Researcher: The target is N-alpha-acetyltransferase 40: MKRDWRFRPATEADLEFARTLTRRNMMAYYCQYDLLWQEEAFDVAWAGRQNALLCEGQQILGFVSFSRDARALYIRELQLVEVGRGQGLGSWLIVQARDIAFREGRPEVRLTVFKSNPARRLYERMGLAVVGEDECFFRMSVGALRAGSGNV

The starting design is an 85-residue minibinder: LQEAIENMDKDPKLFRRELYKFAFGLSEDDRKELERILSAYRKEGDQERLERELRALFKKQGVDIEPGVREVGKVLVASYPVLFH

Modelled complex:
């Protein structure tokens, strides 16, 4: 059976879930790079982004946060619960983001990833290339692409 | 924000919230400048440059950070991932 993943628009009621999941998943990187987790910074960022839950049926598998400018659709957060990992959901999300960017007329999808985060390999497999870096992060980019445009 | 900086010892949580709201509320050009300032500091560790450049950016917005420039810098640098990733 093909997987039936979908977005569910997030509301303010989902903030605590998103904050807790992000802190849990990312705290080790914060410690590694000598950064402080700041709940207030997360909450302010959340309020300014488009947020959605990642779902299969009634099961919540994680969430995504987007922002946009004329250049790109930015994946600002992509956080999966443990049972949502290793199933291709991250790959599916990248395909969806490229399709959204294409339909909105934005040239690319961009994200940043901690240099030590193995998720970089998923992003590279999905066609993202490193286009910049700083001490902690790689910035990665891929062109927009309509979903299902290949060998249809 | 000015008042929150001046009272940051009394209410550090409000200080941090107001500082983040300020940072997220900057124009796109000023956010890029803030990102450059913080990224350069994380790469080079030049505290005097960080504080000088932050003073200039905040003064452009009408905010005097001199009462707490060190703490403003510390909070923004520590929160770099959420501000700009």
């Amino acid at each position: 059976m093909k997987r039936d993943w979908r977005f569910r628009p997030a509301t303010e009621a989902d903030l605590e879930f998103a904050r807790t999941l992000t802190r849990r998943n990312m705290m080790a990187y914060y410690c590694q790079y000598d950064l402080l987790w700041q709940e207030e910074a997360f909450d302010v960022a959340w309020a300014g982004r488009q947020n959605a839950l990642l779902c299969e049926g009634q099961q919540i598998l994680g969430f995504v946060s987007f922002s946009r400018d004329a250049r790109a659709l930015y994946i600002r957060e992509l956080q999966l619960v443990e049972v949502g990992r290793g199933q291709g959901l991250g790959s599916w999300l990248i395909v969806q983001a490229r399709d959204i960017a294409f339909r909105e007329g934005r040239p690319e999808v961009r994200l940043t990833v901690f240099k030590s985060n193995p998720a970089r390999r998923l992003y590279e497999r999905m066609g993202l290339a490193v286009v910049g870096e700083d001490e902690c992060f790689f910035r990665m980019s891929v062109g927009a692409l309509r979903a299902g445009s290949g060998n249809v | 924000l000015q008042e929150a900086i001046e009272n940051m010892d009394k209410d550090p949580k409000l200080f941090r919230r107001e500082l983040y709201k300020f940072a997220f509320g900057l124009s796109e050009d000023d956010r890029k400048e803030l990102e450059r300032i913080l990224s350069a500091y994380r790469k080079e560790g030049d505290q005097e440059r960080l504080e000088r450049e932050l003073r200039a950016l905040f003064k452009k917005q009408g905010v005097d950070i001199e009462p707490g420039v060190r703490e403003v810098g510390k909070v923004l640098v520590a929160s770099y991932p959420v501000l700009f990733h």

Where do they meet?

Modeller: Binder helix 2 lies against target E40, A41, V44 and A45. Helix 3 reaches target Y33 and E135, while helix 5 and the tail meet target Y30, L35, E77, D134 and F137. Every structure and outcome here is computed, and none is measured.

Researcher: Binder R17, in helix 2, grazes target E40. Would R17K be worth keeping?

Modeller: Not especially; predicted binding barely changes. Lysine rests against target V44 and keeps the positive charge, which may make the two interchangeable.

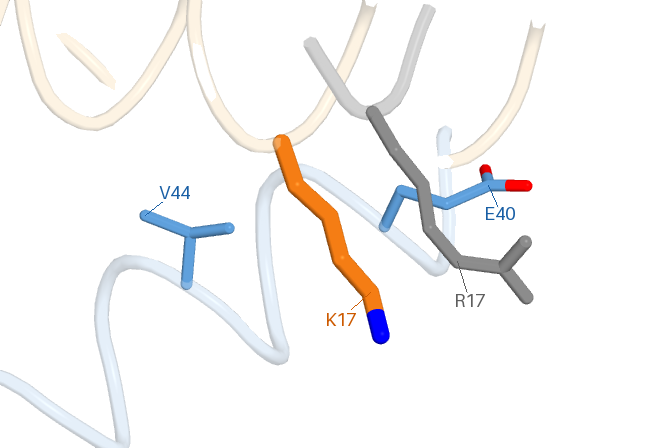
R17K near target E40 and V44, with the old side chain gray, the new one orange and target residues blue. Here and below, any dashes link polar atoms that lie close in one sampled model; the text goes by what most predictions agree on, which may be fewer bonds.

Researcher: Binder A78, in helix 5, sits against target L36. Does the A78I candidate bind less well than the parent sequence, our best so far?

Modeller: Yes, far less well in the predictions. It has no reliable placement, so its contacts are unknown. A bulky, branched side chain may simply not fit here.

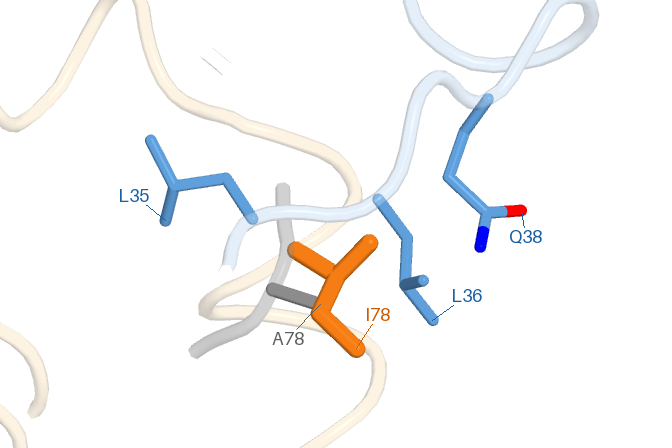
A78I laid onto the earlier design's pose, beside target L35, L36 and Q38.

Researcher: Binder R42, in helix 3, touches target L35, hydrogen-bonds to the Y33 backbone and forms a salt bridge with E135. True or false: R42N leaves binding about equal?

Modeller: True, as modelled. Asparagine keeps only a contact with target E135, and the contacts do not explain why that suffices.

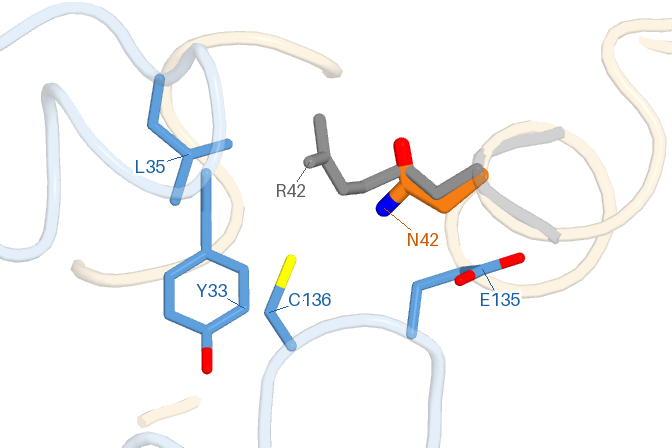
R42N with target Y33, L35 and E135.

Researcher: Binder E35, in helix 3, skims target R139, while the binder's terminal H85 hydrogen-bonds to target E77 and touches F137. Is E35R with H85R beneficial, detrimental or neutral?

Modeller: Beneficial, by a large predicted margin, and this becomes the parent sequence. Binder R35 lies against target R139 despite their like charges. Binder R85 forms a salt bridge with target E77, hydrogen-bonds to Y30 and still touches F137. The new charge pair could help, but this candidate cannot separate the two mutations.

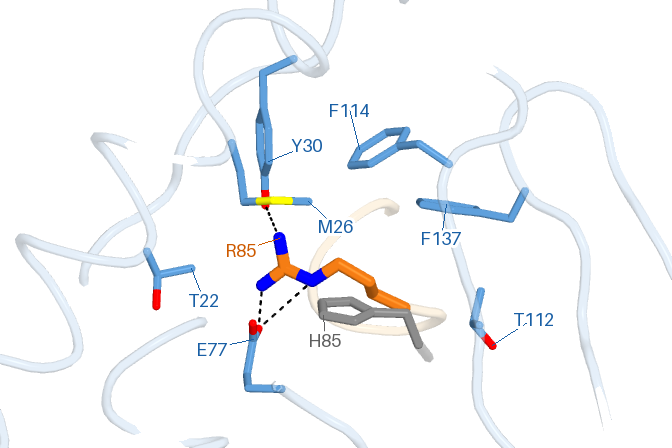
H85R with target Y30, E77 and F137 among its neighbours.

Researcher: Binder R42 still meets target Y33, L35 and E135. What is the net effect of R42L?

Modeller: A net loss in predicted binding. Leucine touches target E135 but offers it no polar partner. Since asparagine is tolerated in the starting design, the trouble may be a greasy group beside an acid.

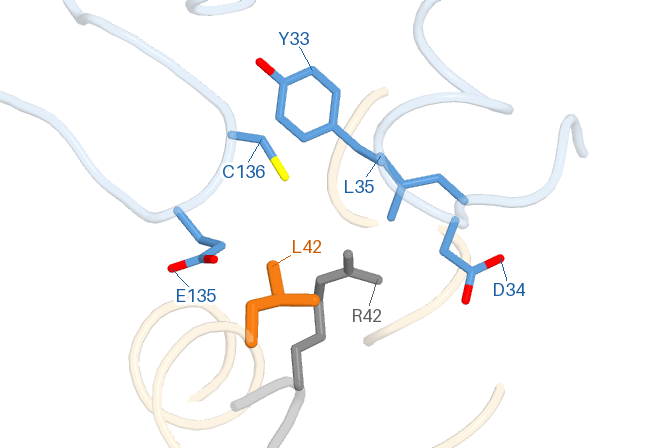
R42L with target Y33, L35 and E135.

Researcher: Binder Y80, in helix 5, hydrogen-bonds to target D134 and leans on F137. Would Y80M be worth adopting?

Modeller: No, computed binding declines. Methionine makes no lasting target contact, probably because it lacks both the hydroxyl that bonds to the acid and the ring that meets the phenylalanine.

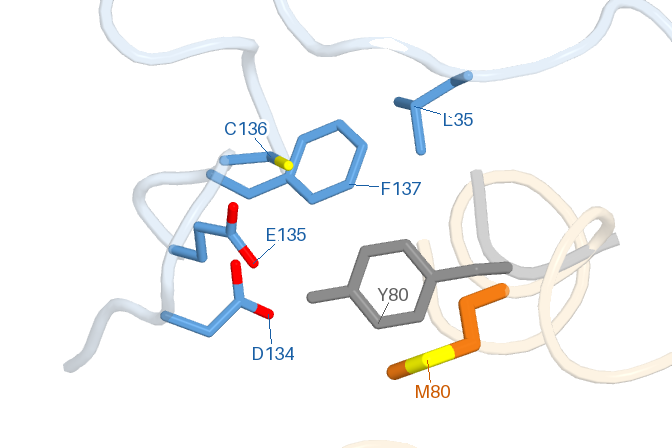
Y80M with target D134 and F137.

Researcher: Binder D11 sits in a loop without stable target contact. Does D11N weaken binding?

Modeller: No, it is predicted to bind just as well. Asparagine also stays clear of the target, so this charge seems unimportant to the interface.

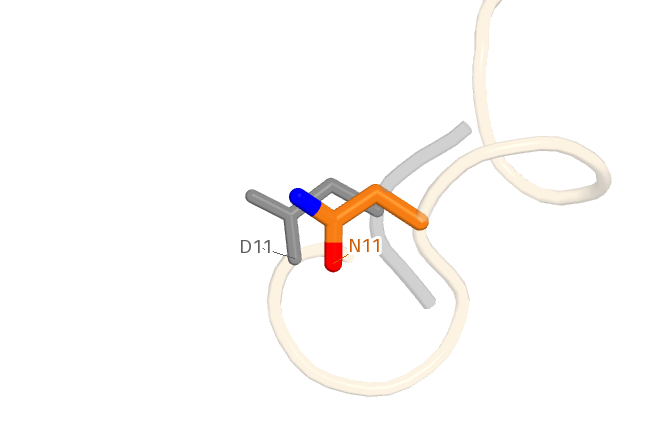
D11N, with no target residue close enough to draw.

Researcher: Binder Y20, in helix 2, covers target E40, A41 and V44. True or false: Y20F and the parent sequence bind about equally?

Modeller: True, according to the prediction. Phenylalanine covers the same residues, suggesting that the ring matters more than its hydroxyl.

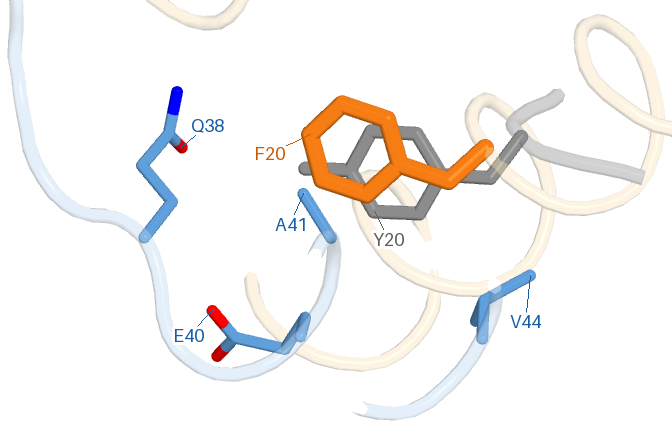
Y20F with target Q38, E40, A41 and V44.

Researcher: Back to binder R42 and its bonds to target Y33 and E135. Which label suits R42Q: beneficial, detrimental or neutral?

Modeller: Detrimental, as computed. Glutamine only brushes target L35 and E135. Losing arginine's bonds may contribute, yet asparagine loses them without penalty. That comparison involves a different parent sequence, and the contacts do not settle the difference.

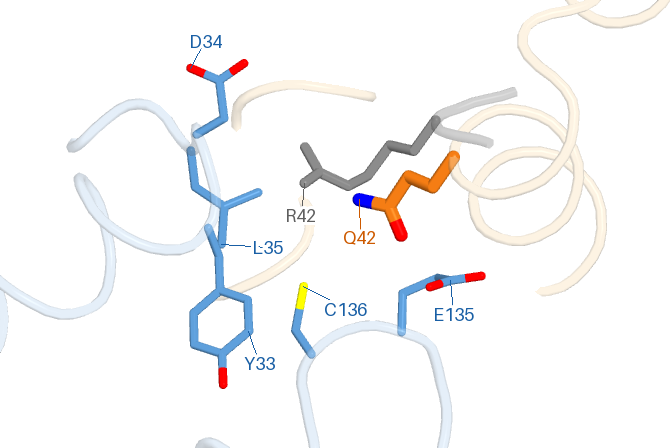
R42Q with target Y33, L35 and E135.

Researcher: Binder R35 lies against the similarly positive target R139. What does R35D do overall?

Modeller: It lowers predicted binding. Although opposite in charge, aspartate scarcely reaches target R139. It may be too short, or an acid may be unwelcome near target D134, which would also fit the earlier gain when glutamate is replaced.

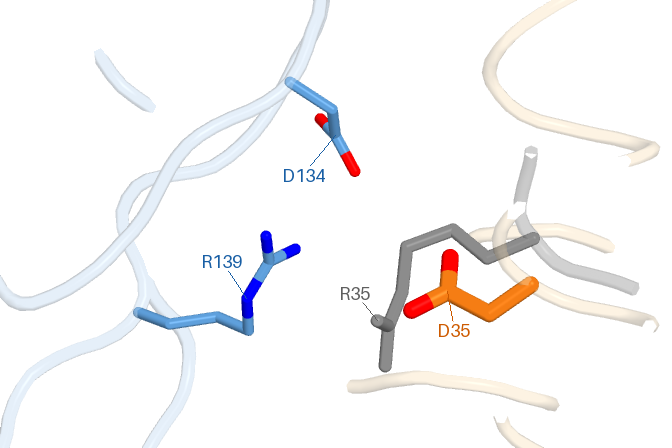
R35D with target D134 and R139.

Researcher: Binder S39, in helix 3, lightly touches target D134. Is S39H worth keeping?

Modeller: No, modelled binding declines. Histidine merely grazes target E135, and binder R35 loses its packing against target R139. The larger ring may disturb its neighbour while adding little itself.

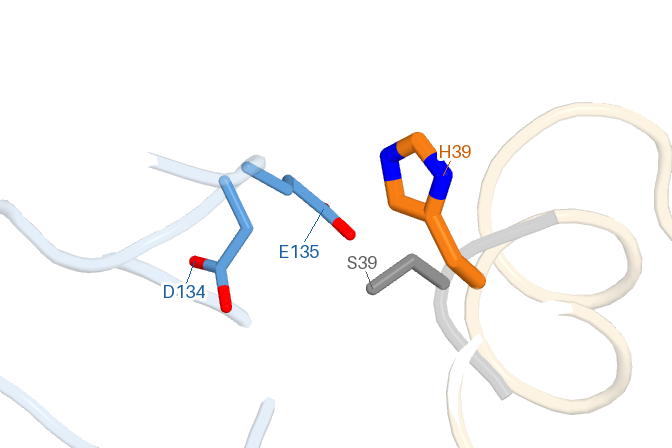
S39H with target D134 and E135.

Researcher: Binder K32, also in helix 3, has no persistent target contact. Does the K32Q candidate bind less well?

Modeller: No, it is predicted to bind better, and K32Q joins the parent sequence. Glutamine settles against target R139, and binder R35 gains a salt bridge with target D134. Removing a positive charge plausibly eases the approach to the target's arginine.

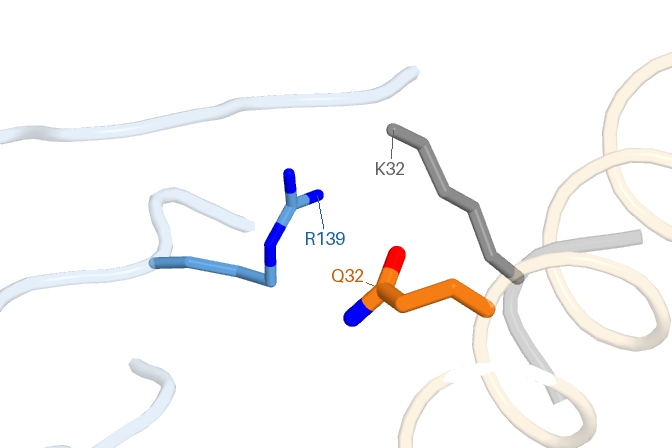
K32Q with target R139.

Researcher: Binder R85 pairs with target E77 and touches F137. True or false: reverting it through R85H leaves binding about equal?

Modeller: True in the predictions, so R85 stays. Histidine hydrogen-bonds to target E77 and the R76 backbone, and nestles against M26, F114 and F137. Either residue serves, which suggests that E35R supplies much of the earlier paired gain.

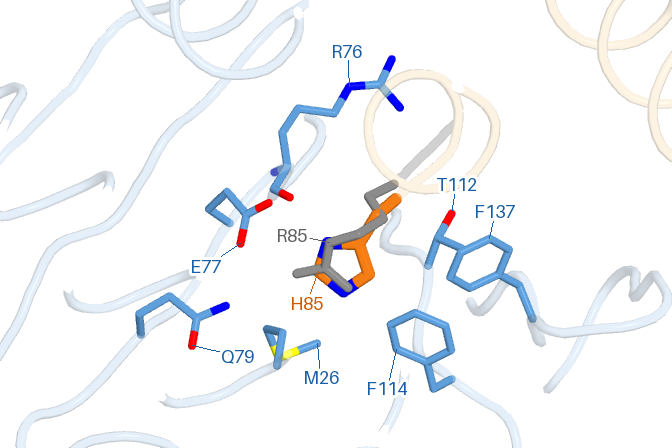
R85H with target M26, R76, E77, F114 and F137.

Researcher: Binder P81, in helix 5, rests on target Y30 and L35. Is P81V beneficial, detrimental or neutral?

Modeller: Detrimental to predicted binding. Valine keeps those contacts and adds target F114 and F137, so more contact is not necessarily better. Its branched side chain may crowd the site.

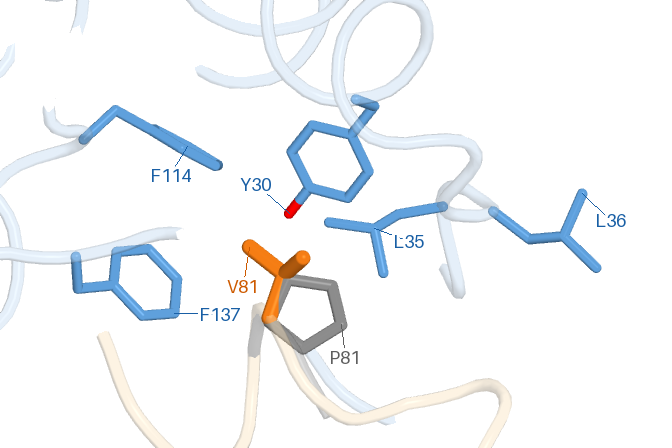
P81V with target Y30, L35, F114 and F137.

Researcher: Binder K13, in helix 2, just reaches target E40, and binder S79, in helix 5, skims target Q38 and A41. What is the net effect of K13Y with S79F?

Modeller: A net loss in computed binding. Each ring lies more fully against the same target neighbours. The added bulk may hinder seating, but neither mutation can be blamed alone.

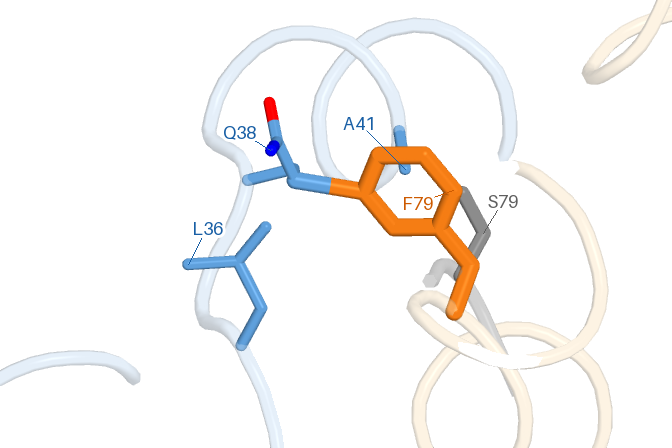
S79F with target L36, Q38 and A41.

Researcher: Returning to binder P81, against target Y30 and L35, would P81W be worth adopting?

Modeller: No, binding is expected to decline. Tryptophan adds contacts with target W37 and Q38 and a hydrogen bond to the L36 backbone. As with valine, accommodating the side chain may cost more than its contacts return.

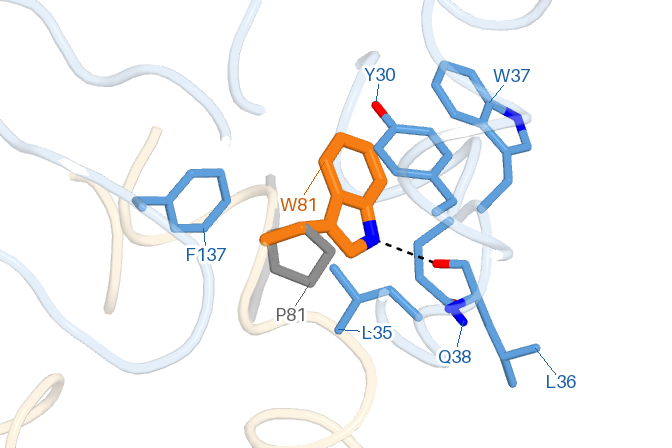
P81W with target Y30, L35, L36, W37 and Q38.

Researcher: Does P81G, replacing that same proline beside target Y30 and L35, bind less well than the parent sequence?

Modeller: No, it is predicted to bind far better, and it is carried forward. Glycine's backbone hydrogen-bonds to target Y30. Binder V82 now also meets target Y30, binder S79 meets target Q38, and binder R42 bonds to the target D34 backbone. Removing the side chain probably lets helix 5 sit closer, consistent with the losses for valine and tryptophan.

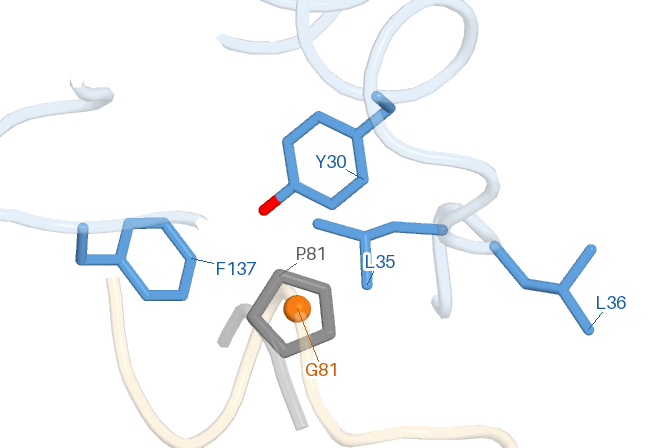
P81G with target Y30, L35, L36 and F137.

Researcher: Binder R16, in helix 2, forms a salt bridge with target E40. True or false: the R16H candidate binds about as well as the parent sequence?

Modeller: True, as modelled, so R16 stays. Histidine hardly reaches target E40, and binder Q32 loses a hydrogen bond to target R139. The salt bridge apparently contributes little.

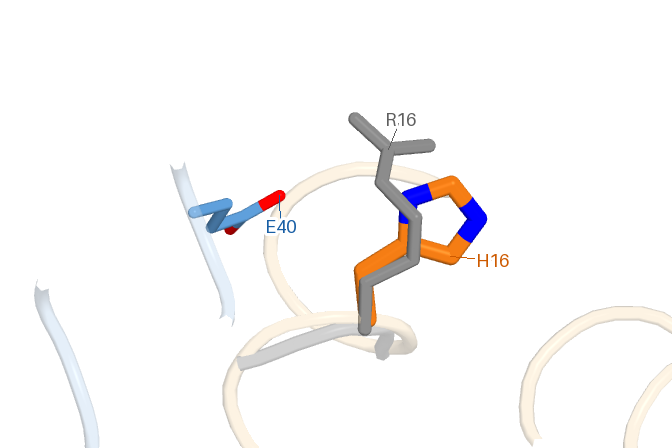
R16H with target E40.

Researcher: Which design comes out best overall?

Modeller: The one carrying K32Q, E35R, P81G and H85R, which has a confidently modelled interface and is predicted to bind far better than the start: LQEAIENMDKDPKLFRRELYKFAFGLSEDDRQELRRILSAYRKEGDQERLERELRALFKKQGVDIEPGVREVGKVLVASYGVLFR

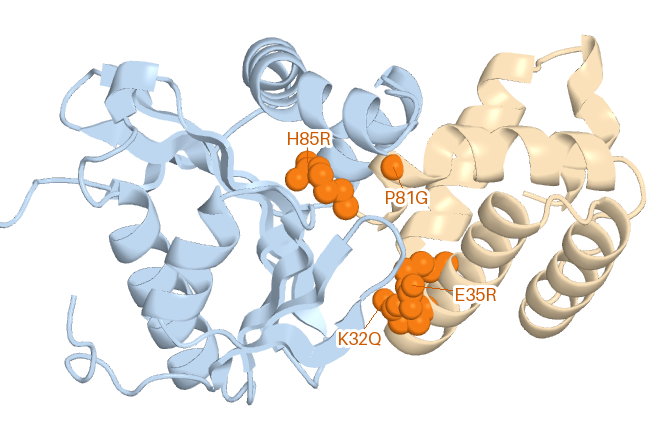
The final complex, with the target pale blue, the binder pale orange and side chains that differ from the start as orange spheres.

Researcher: What does this target want from a binder?

Modeller: The predictions favor a close-fitting helix 5, with glycine at binder position 81 beside target Y30, a small alanine at 78, and tyrosine at 80 to bond with target D134. At binder position 85, arginine or histidine can engage target E77.

On helix 3, they favor neutral glutamine at 32 facing target R139, arginine at 35 reaching target D134, and arginine at 42 pairing with target E135, although asparagine is tolerated there in the starting design. On helix 2, either tyrosine or phenylalanine at 20 covers target A41 and V44.

They disfavor extra bulk at binder positions 39, 78 and 81, an acid at 35, leucine or glutamine at 42, methionine at 80, and aromatic rings introduced together at 13 and 79.